# Designing a minibinder against a LysR substrate-binding domain

A phenylalanine on one strand of the target, a LysR substrate-binding domain-containing protein from Hyphomicrobiales, has a double role: it pairs its backbone with the starting minibinder's first strand and lies against the binder's helix.

Target sequence: MFLAQYPEVSLDLVAEPAMIDIVSEGFDAGFRLGDAVPRDMVAVRFGEASRMRVVASRAYMRDRQVPQSPDDLSQHRCIRSRSPAGRPYKWEFERHGHELTVDVPGGLMLNRTELMLQAALQDMGIAFVPERLARPYLAAGQLVSLLDSWCPNYPGLYLCYPGHRQVPAALWAFIDMLKAAPEGRTWI

Starting binder: MKGVLIALRFEEDDDGNVKISVYQGNPKKRKPQYMQMISEILAKKVIKLFKKLVKKLKEKRKK

Backbone model:
């Protein structure tokens, strides 16, 4: 059991439903996709560029038609995901600037990415997951990728903070930890 | 600045106590599944890193 309370140091977690503006709301730093930030901010790379991938096991695909476009997913069992608000996610695709969103079918709906990946590994259908998480299984041949030309690239993750202010000592310590842990950055 | 997934606030009082606040934001609706999955992965990683930082700082102050 973890005790969250330390007398001199504490950690507070807050879910914020509104869009956050670092400068106007007085935050010290923020994580975002991409390094295109105002000139008075510093961007430190936290994660590599990545994309979503459509994956399935070889066993699931053995006697099934390979989808040629996202609309073909209607003929497959898809491992669907549910948002924290309870609504099913539609799968978003893009090829050559053409955007296509599909409400995929399937009897299995999960709310954790690792469970979706495990379900795909157990031959339960087609999953739509971040590439980084699927990569070891794709490399090992346990999963195959589908619809590759429809999966757009996303910028990497960056930690951003104002460069003109004194940076809190705890933030510096955090940044030093990020720079010293390259395996952590490759995970995202 | 737009597109913030996680925001951080550091507060230190006159006694040297440090509070670290992690805010999970809602940057926009485009690509909502990817943004939610990455935000969840990021939040878990950030929390783990801050727990390590807190333990390091607590051990230093005990010594």

Everything said here about structures and binding outcomes comes from computational prediction, not measurement. Each variant is compared with the parent sequence, the best design up to that point.

## Q33E

What does glutamate do near the start of the binder's helix?

Result: Predicted affinity increases, and Q33E joins the parent sequence. Q33 lies against target M52 and Y89 and hydrogen-bonds to S81. E33 instead forms a salt bridge with target R87 and hydrogen bonds with K90 and E92. These gains probably outweigh the repulsion from E92.

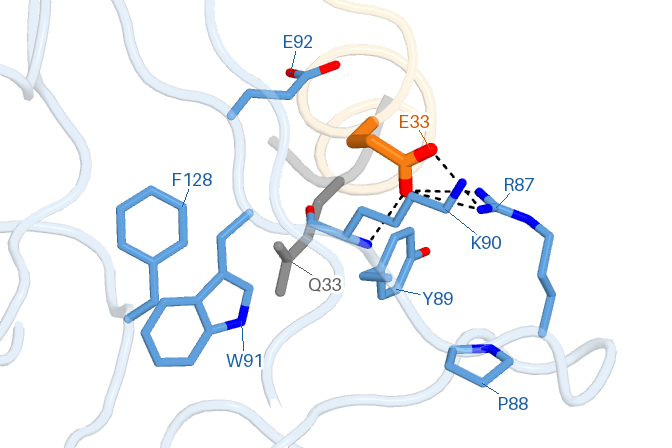
Q33E, with the old side chain gray, the new one orange, and target residues including R87, K90 and E92 blue. Each close-up shows one of several predicted models, with close polar atoms joined by dashes; a bond that most other predictions lack is treated as absent in the text.

## F10E/N26Y/Y34E

What if two aromatic residues become glutamates and a loop gains tyrosine?

Result: Predicted binding is greatly reduced. In the parent sequence, F10 covers target A170 and L171, N26 touches target P17, and Y34 meets target L33, M52 and Y154. The variant cannot be placed reliably. Putting charges on hydrophobic patches is a plausible cause, but no substitution is isolated.

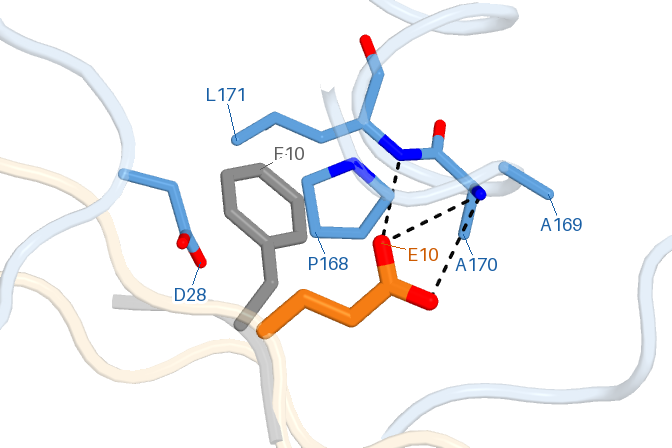
F10E beside target D28, A170 and L171.

## S21L/Y23K/E40A

How do leucine and lysine on the second strand fare alongside alanine in the helix?

Result: The modelled interaction gets stronger, and all three substitutions carry forward. Whereas S21 only grazes the target, L21 rests on target S10 and F27. K23 keeps the tyrosine's contact with F27 and adds a salt bridge to target D12. A40, like E40, touches target P84. The strand seems better matched, though credit cannot be divided.

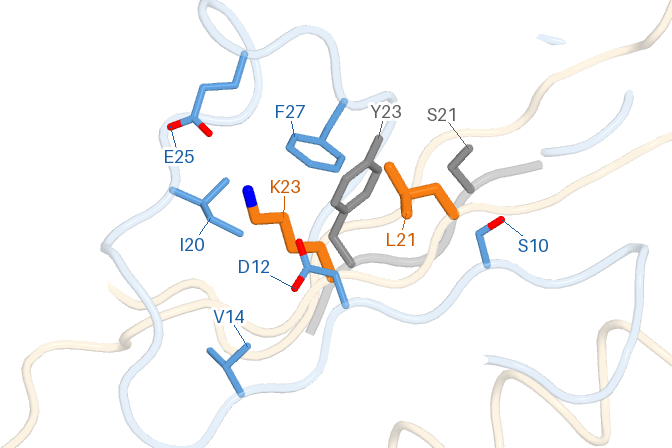
Y23K and S21L with target S10, D12 and F27.

## I41E

What follows when a helix isoleucine becomes glutamate?

Result: Predicted affinity decreases sharply. Either side chain only brushes target W187, so direct contacts explain little. Elsewhere, binder Q24 and N26 lose interactions with target P17. A charge may be costly beside this nonpolar surface.

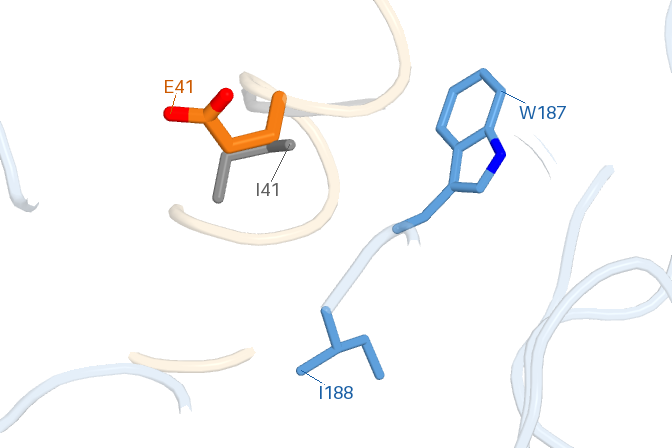
I41E near target W187 and I188.

## M1D

Does aspartate at the binder's N-terminus make a difference?

Result: Predicted binding is essentially unchanged, and the parent sequence stays. M1 nestles among target residues including I22, V37, P38 and C160, while D1 hardly reaches target R32. The methionine's contacts appear dispensable, however extensive they look.

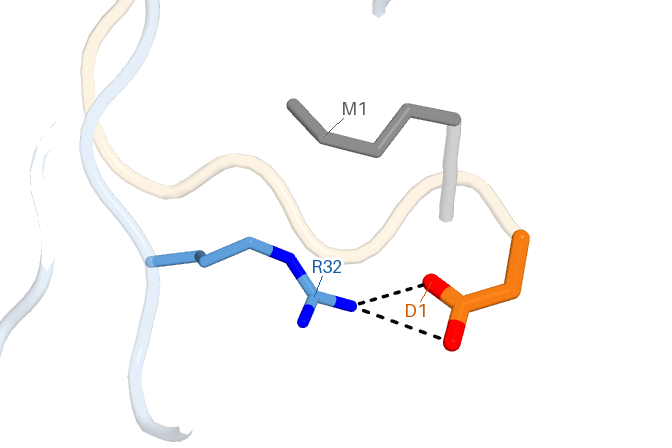
M1D near target R32, with the old binder overlaid on the new pose.

## M1D/M37Y/K51Q

What happens when that aspartate accompanies two helix substitutions?

Result: This variant is a poorer predicted binder. D1 again gives up the methionine's packing. Y37 keeps target Y89 but trades M52 for P84, and Q51 loses the hydrogen bond to target Y6. Since M1D alone is neutral, the helix substitutions or the combination are likely responsible.

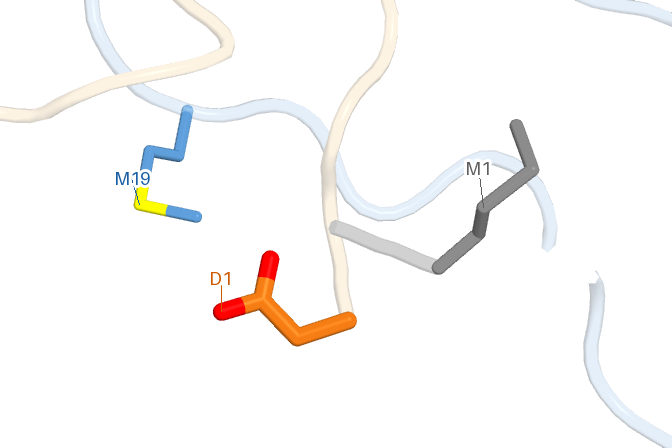
M1D near target M19, with the old binder overlaid on the new pose.

## K51Q

What does this helix glutamine do alone?

Result: Predicted affinity holds about level, and K51 is retained. Q51 still leans on target Y6, so the lost hydrogen bond seems to matter little. That makes M37Y the main suspect in the previous variant, although a combined effect remains possible.

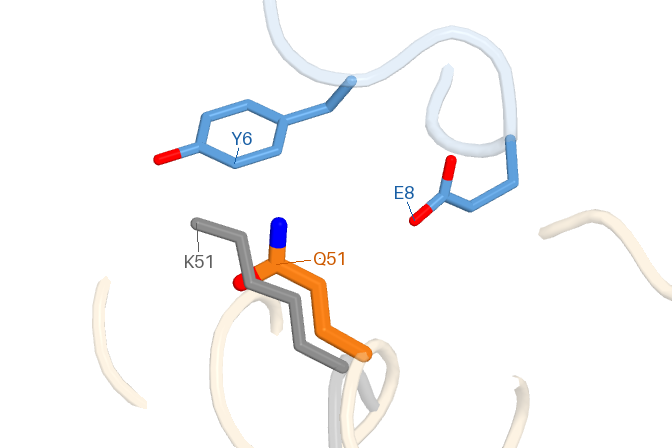
K51Q with target Y6 and E8.

## I20K

How does lysine compare with isoleucine on the second strand?

Result: The modelled interaction gets much weaker. Binder I20 sits against target V9 and pairs its backbone with target E8 and S10. K20 loses these contacts, merely skimming target L11, and the binder shifts. A β-branched, nonpolar side chain probably helps hold this strand pairing.

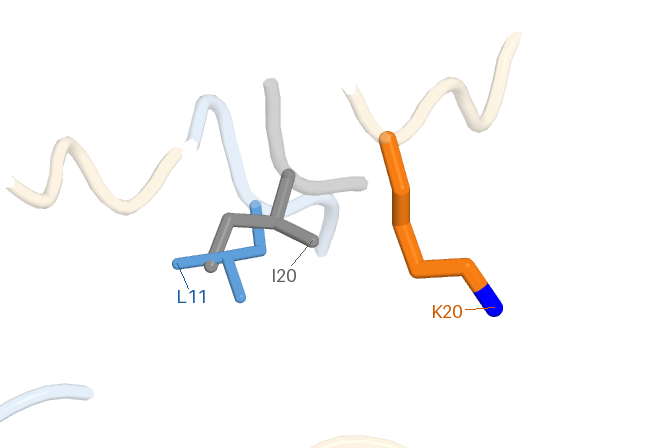
I20K near target L11, with the old binder overlaid on the new pose.

## M37Y/I41E/K45E

What comes of a tyrosine and two glutamates along the helix?

Result: Predicted binding is strongly reduced. Y37 leaves target M52 and Y89 for P130, E41 makes little contact, and E45 moves from target W187 to I188. I41E is very damaging alone and could account for this outcome.

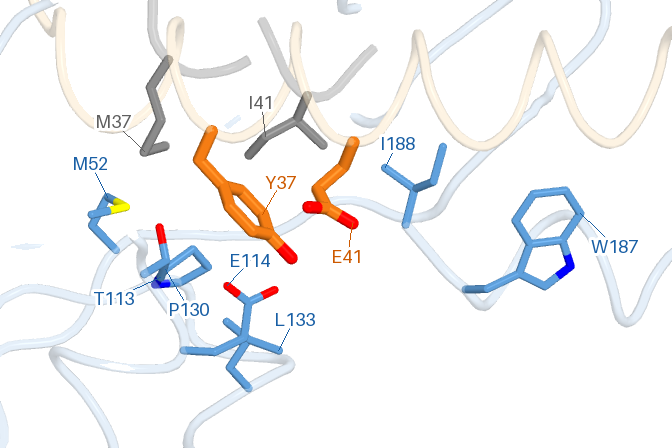
M37Y and I41E with target M52, P130, W187 and I188.

## L5V/R9A/Q24V

What is the effect of smaller side chains on both strands?

Result: The variant is a far poorer predicted binder. V5 keeps its backbone pairing with target F31 but loses R32, while A9 still touches target F27. V24 pairs with target V14 and E16 instead of D12. The second strand thus changes register, which may contribute to the loss.

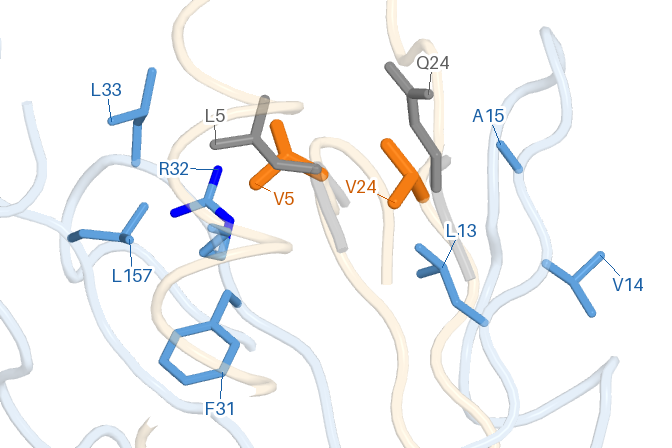
Q24V and L5V with target V14, F31 and R32.

## V22I/K23E/K31G

What if a strand valine grows and two lysines are replaced?

Result: Predicted affinity decreases steeply. Binder I22 preserves the valine's contacts, including target L11. E23 puts negative charge near target D12 and E25, replacing the D12 salt bridge. In the loop, G31 forfeits salt bridges to target E94 and E99. Lost charge complementarity is a likely explanation.

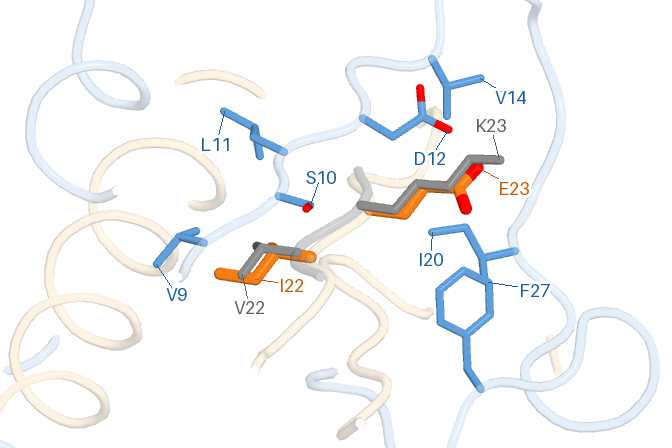
K23E and V22I with target L11, D12 and F27.

## G3Q/K28E/V54F

How do two loop substitutions combine with phenylalanine late in the helix?

Result: The modelled interaction is far weaker. Q3 gains a hydrogen bond to target R32, E28 loses the lysine's contact with target M19, and F54 reaches target V9 and A170, which V54 does not. These contacts do not readily explain the loss.

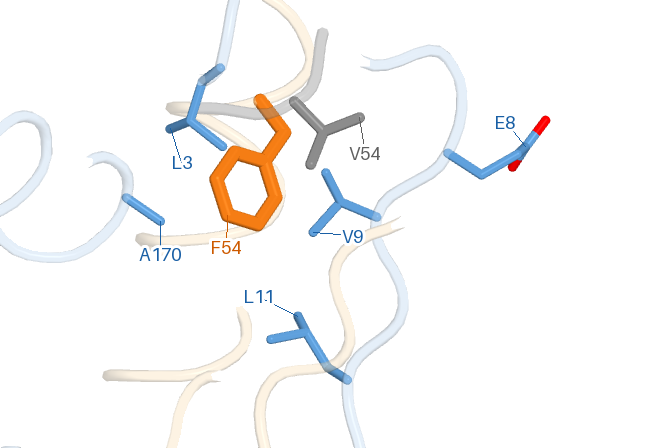
V54F near target V9 and A170.

## L21T/Q24W/F50W

What do a threonine and two tryptophans do to the second strand and helix?

Result: Predicted binding is much reduced. T21 loses target F27, W24 keeps target L13 but loses P17 and the V14 hydrogen bond, and W50 leaves target E8 and V9 for A170. The larger rings may fit poorly, but neither is tested alone.

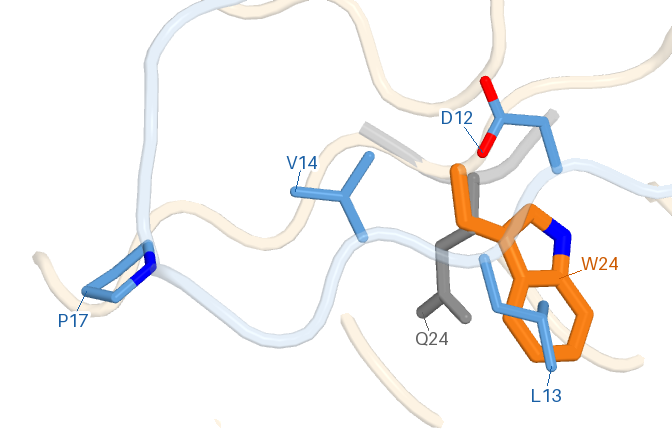
Q24W with target D12, L13, V14 and P17.

## V46P

What happens with proline inside the helix?

Result: A large decrease in predicted affinity follows. V46 fits against target F31 and F174, whereas P46 makes no lasting contact and the binder moves. Proline lacks a backbone amide hydrogen, so it probably disturbs the helix as well as the packing.

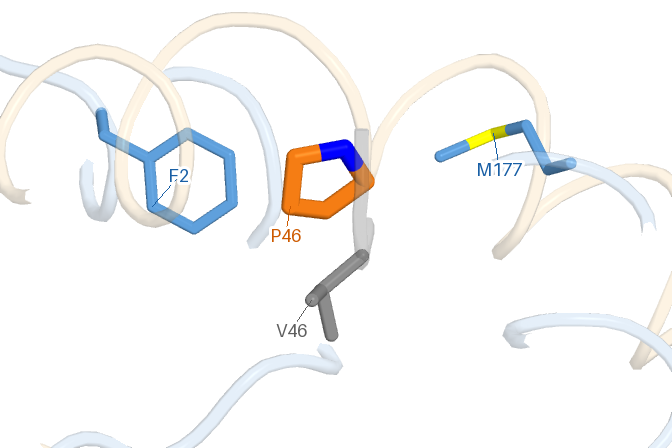
V46P with target F2 and M177, the old binder overlaid on the new pose.

## Q24W/A40F/V46M

How does the design respond to three larger side chains?

Result: It becomes a much poorer predicted binder. On the strand, W24 switches its pairing from target D12 to V14 and E16. In the helix, F40 touches target P84 just as alanine does, and M46 keeps target F31 but loses F174. The added bulk seems to buy no useful packing.

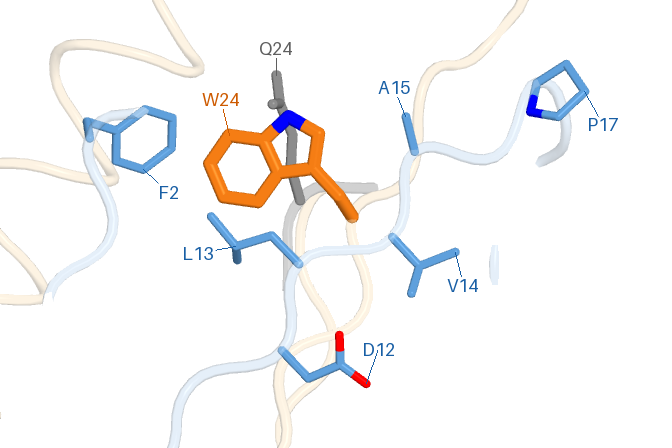
Q24W with target L13, V14 and P17.

## R30E/P32G/A40N

What does a loop charge reversal do together with glycine and asparagine in the helix?

Result: The modelled interaction gets weaker. E30 loses the salt bridge to target E99, and N40 lets go of target P84. G32, like P32, scarcely meets target E92. Either lost contact, or glycine's flexibility, could contribute.

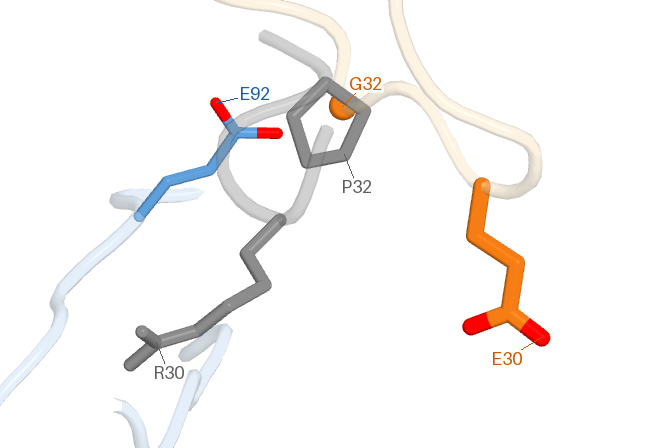
R30E and P32G near target E92.

## What the target wants from a binder

The best design is Q33E/S21L/Y23K/E40A, a far better predicted binder than the start, with a confidently modelled interface.

Final sequence: MKGVLIALRFEEDDDGNVKILVKQGNPKKRKPEYMQMISAILAKKVIKLFKKLVKKLKEKRKK

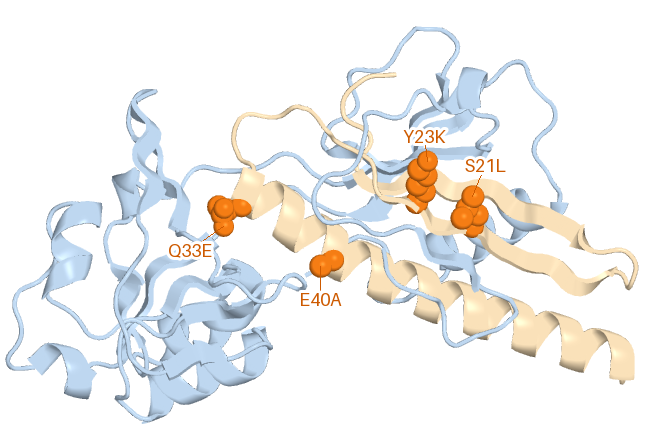
The final complex, with the target pale blue, the binder pale orange, and side chains that differ from the start as orange spheres.

The predictions favor a binder whose first strand pairs with target D28, A29 and F31, and whose second pairs with target E8, S10 and D12. Nonpolar side chains support this frame: binder I20 on target V9, binder V46 on target F31 and F174, and I41 at the helix's edge of the interface. Combined substitutions also suggest keeping aromatic F10 and Y34, nonpolar L21 and M37, and polar Q24 in the binder.

Around that core, the predictions favor complementary charges. Binder E33 faces target R87 and, on less direct evidence, binder K23, R30 and K31 suit the target's acidic D12, E94 and E99. Binder positions 1 and 51 each tolerate the substitution tried. The predictions disfavor lysine at binder position 20, glutamate at 41 and proline at 46, along with the tested combinations that add bulky aromatic rings or reverse those positive charges.